The target is a DUF2267 domain-containing protein from Cyanophyceae.

Target sequence: MADPQELSAQFLTREESIKVDAALLTSQDKFVTRLALYALKSLKQIAQETGAPIENITPQQLSAWIEKDETFKQEIENDATFEDFFTRLVISSLNPLKQVSQAANLPIEDLTVEQVIAWFEKQAKLK

Starting minibinder: HLDKEFDRLMKEVERLESENDALKGKYSEEEISVIDKLLAAAYGANGLWANANEAEKREYIAVAKKAVRVLRRFVRRAQ

Every structure and binding outcome here comes from prediction, and none was measured.

## Trial 1

Q: What does E59V do in the binder's helix 4?

A: It is predicted to be neutral, so the working design stays. Glu59 hydrogen-bonds to and rests against target Thr81, which valine only grazes. A salt bridge from binder Lys37 to target Asp29 also disappears, suggesting that neither polar contact is essential.

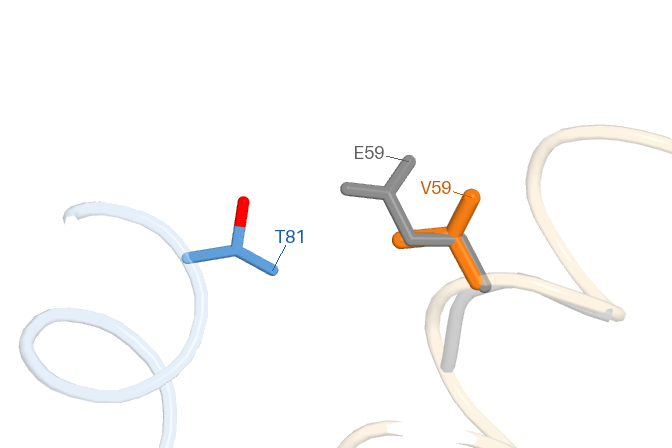
E59V beside target Thr81, with the old side chain gray, the new one orange and target residues blue. Throughout, dashed lines are the polar contacts of just the one model drawn; a bond that most other predictions lack is treated as absent in the text.

## Trial 2

Q: How does V63I, one turn along, fare?

A: It is predicted to bind worse and is dropped. Val63 sits against target Thr81, Phe82 and Phe85. Isoleucine yields no reliable pose, perhaps because its extra carbon crowds them.

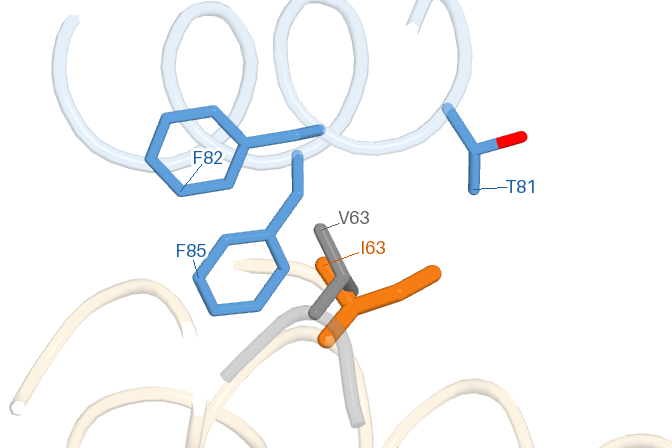
V63I with target Thr81, Phe82 and Phe85.

## Trial 3

Q: What follows from L38D in helix 3?

A: A large predicted loss. Leu38 lies against target Phe85 and Leu89, and with aspartate the model cannot settle on a complex. Burying a charge among these nonpolar groups is probably costly, and leucine stays.

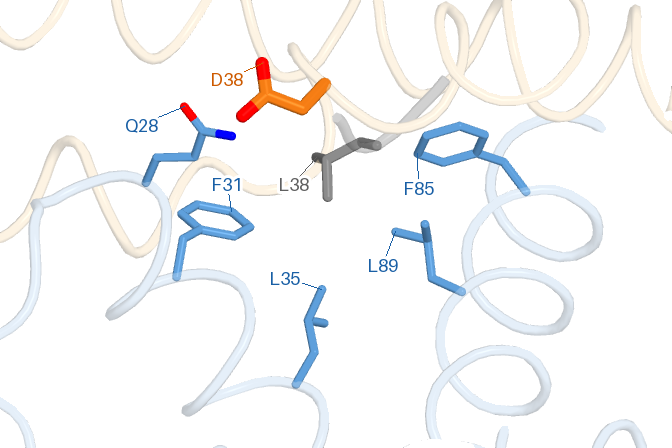
L38D, overlaid on the earlier pose, with target Phe31, Phe85 and Leu89.

## Trial 4

Q: What happens with E59D/K66E/R72K/R77M, all in helix 4?

A: The variant is far less likely to bind, by the model, and is discarded. Its placement is uncertain. Binder Arg72 and Arg77 contribute little contact, but Lys66 forms a salt bridge with target Asp79 and a hydrogen bond to Glu75's backbone. Glutamate could repel both acids, though K66E is not tested alone.

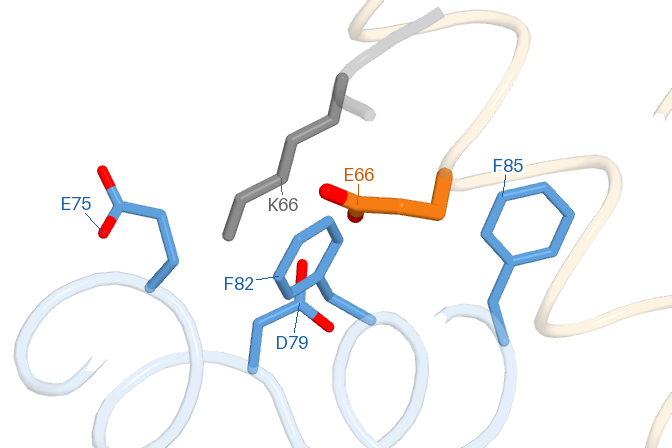
K66E, overlaid on the earlier pose, with target Glu75, Asp79 and Phe82.

## Trial 5

Q: What does F74L do late in helix 4?

A: It is predicted to bind better and becomes the working design. Leucine meets target Phe11, Thr71 and Phe72 just as phenylalanine does, so the contacts leave the gain unexplained.

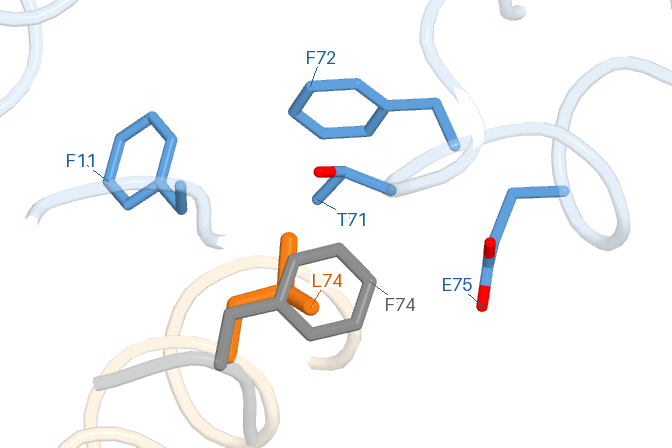
F74L with target Phe11, Thr71 and Phe72.

## Trial 6

Q: How does V63A compare?

A: It is predicted to bind about equally well and is not adopted. Alanine keeps target Phe85 but gives up Thr81 and Phe82. Taken with V63I, this suggests the site tolerates shrinking more readily than growth.

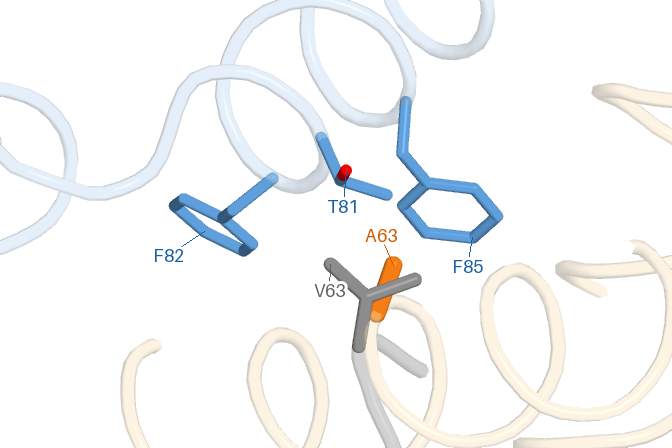
V63A with target Thr81, Phe82 and Phe85.

## Trial 7

Q: What comes of K37Y/Y43F/A64S/L71S, across helices 3 and 4?

A: The set is predicted to be deleterious and is left behind. The binder shifts, and Tyr37 adds target Phe31, but Phe43 loses target Arg88 and Ser64 loses Phe85. Ser71 retains Phe31 and reaches Arg34, while giving up Phe11, Phe72 and Phe86. Thinner aromatic packing may explain the result.

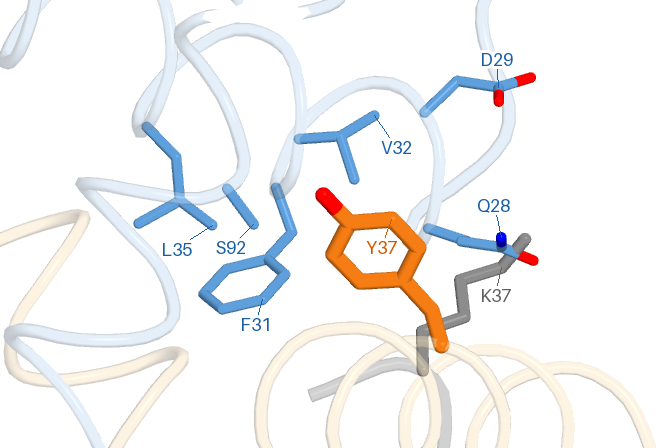
K37Y with target Gln28, Phe31 and Val32.

## Trial 8

Q: And V34W/L38Y/A42Y/V75Q, mostly in helix 3?

A: This is predicted to bind far worse and is not kept. In the working design, Val34, Leu38 and Ala42 line a surface that includes target Phe31, Phe85 and Leu89, while Val75 touches target Arg34. No dependable pose emerges, possibly because the new rings overfill the interface.

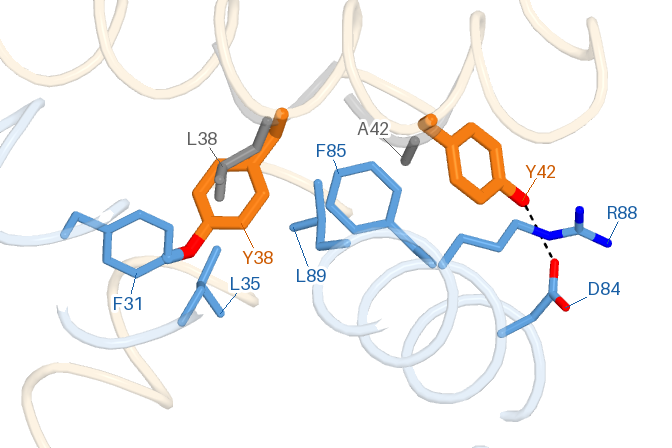
L38Y and A42Y with target Phe31, Phe85, Arg88 and Leu89.

## Trial 9

Q: What is the effect of K66V in helix 4?

A: The predicted loss is large, with no convincing complex, so lysine stays. Valine can neither pair with target Asp79 nor offer a side-chain hydrogen bond to Glu75. As with K66E, losing a long, positive side chain is a plausible cause.

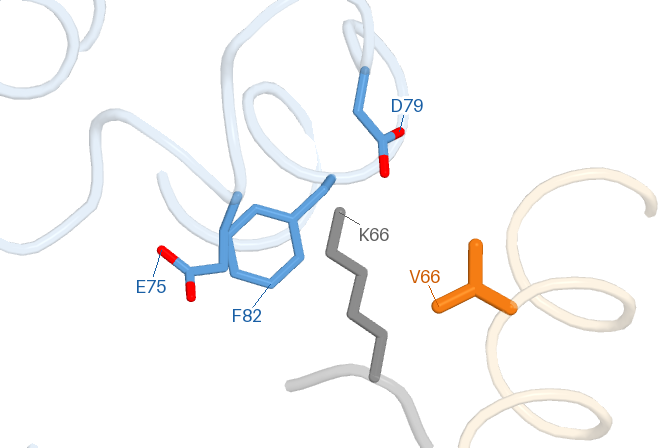
K66V, overlaid on the earlier pose, with target Glu75, Asp79 and Phe82.

## Trial 10

Q: What does Y43F do by itself in helix 3?

A: The design is far less likely to bind, by the model, and tyrosine stays. Tyr43 leans on target Phe85 and Arg88, and removing its hydroxyl leaves the pose uncertain. The contacts do not explain so large an effect: Tyr43 shows no hydrogen bond to the target, and trial 7 fares less badly with the same change.

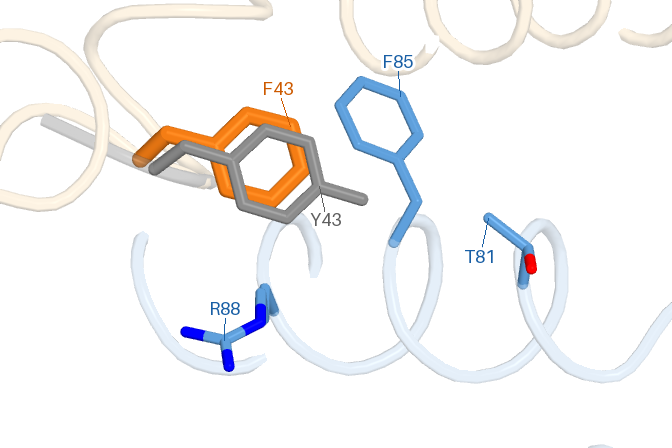
Y43F with target Thr81, Phe85 and Arg88.

## Trial 11

Q: How does L38F fare?

A: It is predicted to be strongly deleterious and is rejected. Leu38 nestles among target Phe31, Phe85 and Leu89, where phenylalanine gives no trustworthy pose. With aspartate and tyrosine also appearing in large losses, this site seems to need leucine's shape as well as its nonpolar character.

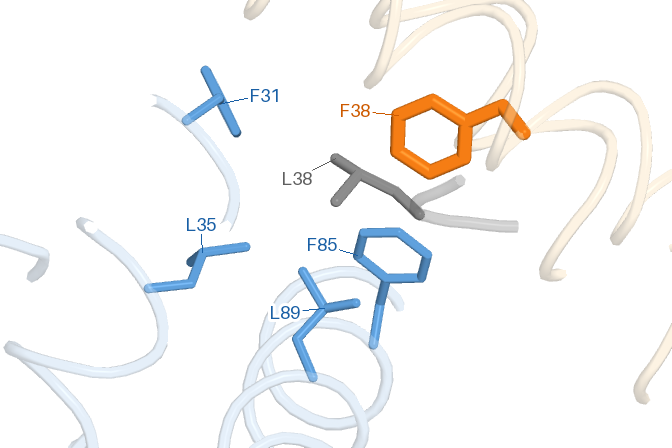
L38F, overlaid on the earlier pose, with target Phe31, Phe85 and Leu89.

## Trial 12

Q: What results from Y43F/R73E/L74F/A78E?

A: A large predicted loss, with no settled pose, leaves the working design unchanged. R73E replaces a salt-bridge partner of target Glu75 with a like charge, L74F undoes trial 5, and Ala78 only brushes the target. Y43F alone is already very costly, so the others' share is unknown.

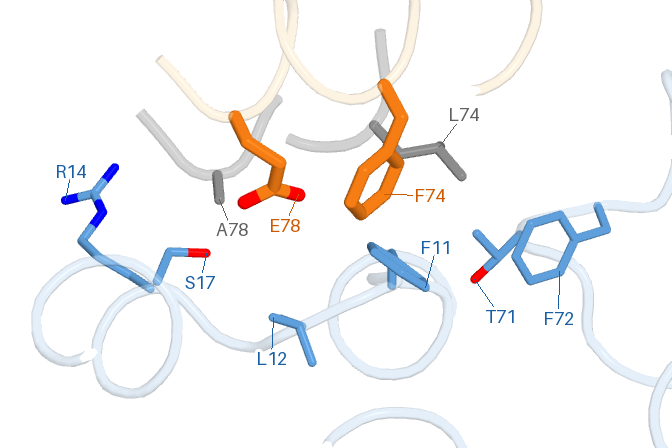
L74F and A78E, overlaid on the earlier pose, with target Phe11, Arg14, Thr71 and Phe72.

## Trial 13

Q: What does V63A/A67L/V70I/L71Y do along helix 4?

A: It brings a predicted gain, and all four changes carry forward. Where Ala67 touches only target Phe85, leucine also reaches Phe31, Phe82 and Phe86. Tyr71 keeps Phe31 and hydrogen-bonds to target Arg34, leaving Phe11, Phe72 and Phe86. Ala63 releases Thr81, and Ile70 keeps valine's partners. Binder Leu74 and Val75 lose target Phe72 and Arg34, respectively. Better filling of the aromatic patch may help, but no single change can be credited.

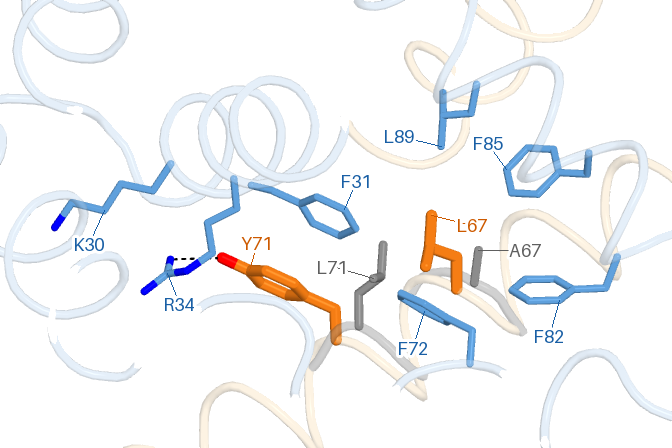
L71Y and A67L with target Phe31, Arg34, Phe82 and Phe85.

## Trial 14

Q: What about V34I in helix 3?

A: Predicted binding is essentially unchanged, so valine stays. Both side chains rest on target Gln28 and Phe31, and the extra carbon finds no new partner.

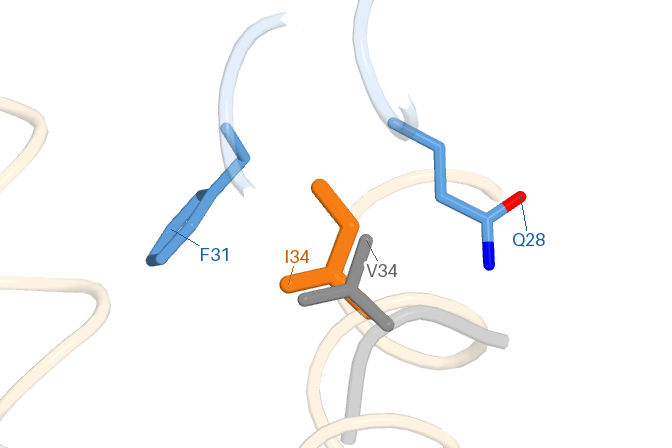
V34I with target Gln28 and Phe31.

## Trial 15

Q: How does V34I/K37M/N46D/L48K, in helix 3 and the following loop, compare?

A: It is more likely to bind, by the model, and becomes the working design. Met37 removes a positive charge near target Lys127 and adds Val32 to its Gln28 contact. Asp46 forms a salt bridge with target Arg88, where asparagine has no lasting contact, and binder Ala42 gains a backbone hydrogen bond to Arg88 and contact with Leu89. Lys48 lies against Arg88 despite their like charges. Since V34I alone is neutral, the gain probably involves the other changes.

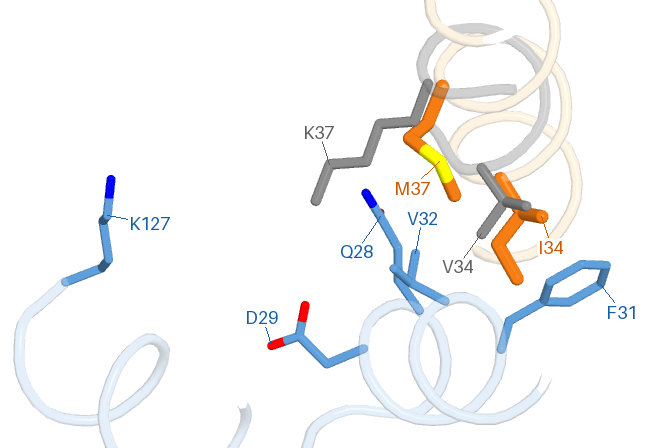
K37M and V34I with target Gln28, Phe31, Val32 and Lys127.

## Trial 16

Q: What follows from A41Y/D46Q/A63V/A64F?

A: It is predicted to bind far worse and is set aside. The binder takes a different pose, with Tyr41 on target Phe82 and Phe85 and Gln46 lacking the Arg88 salt bridge. Val63 trades Phe85 for Thr81, and Phe64 loses alanine's hold on Phe85. Rings replacing small residues may force the move.

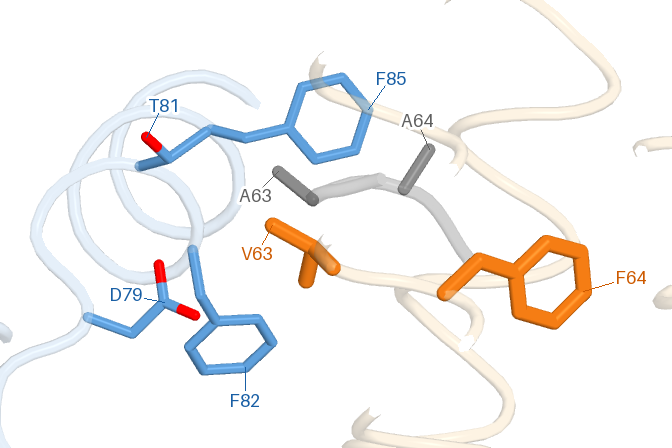
A63V and A64F with target Thr81, Phe82 and Phe85.

## The final design

The best design comes from trial 15 and is predicted to bind far better than the start: HLDKEFDRLMKEVERLESENDALKGKYSEEEISIIDMLLAAAYGADGKWANANEAEKREYIAAAKKLVRIYRRLVRRAQ

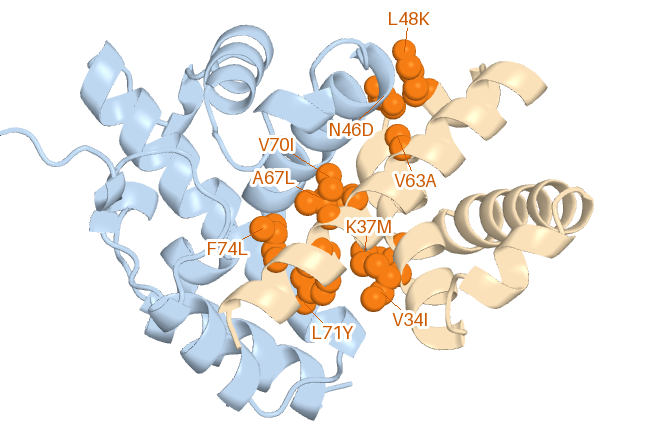
The final complex, with the target pale blue, the binder pale orange and changed side chains as orange spheres.

The predictions favor a closely fitted nonpolar core over target Phe31, Phe82, Phe85, Phe86 and Leu89. On the binder, that means leucine at 38 and 67, small residues at 42, 63 and 64, and Tyr43 beside target Phe85 and Arg88. Leucine is preferred to phenylalanine at 74, near target Phe11.

Around this core, they favor binder Lys66 and Arg73 facing target Glu75 and Asp79, Asp46 facing Arg88, Tyr71 facing Arg34, and uncharged Met37 near Val32. Of these, only Lys66 is tested by a single change, and support for Leu67 likewise comes from a combination.

The predictions disfavor charge or a ring at binder position 38, isoleucine at 63, several bulky additions to the core at once, and the loss of Lys66 or the Tyr43 hydroxyl.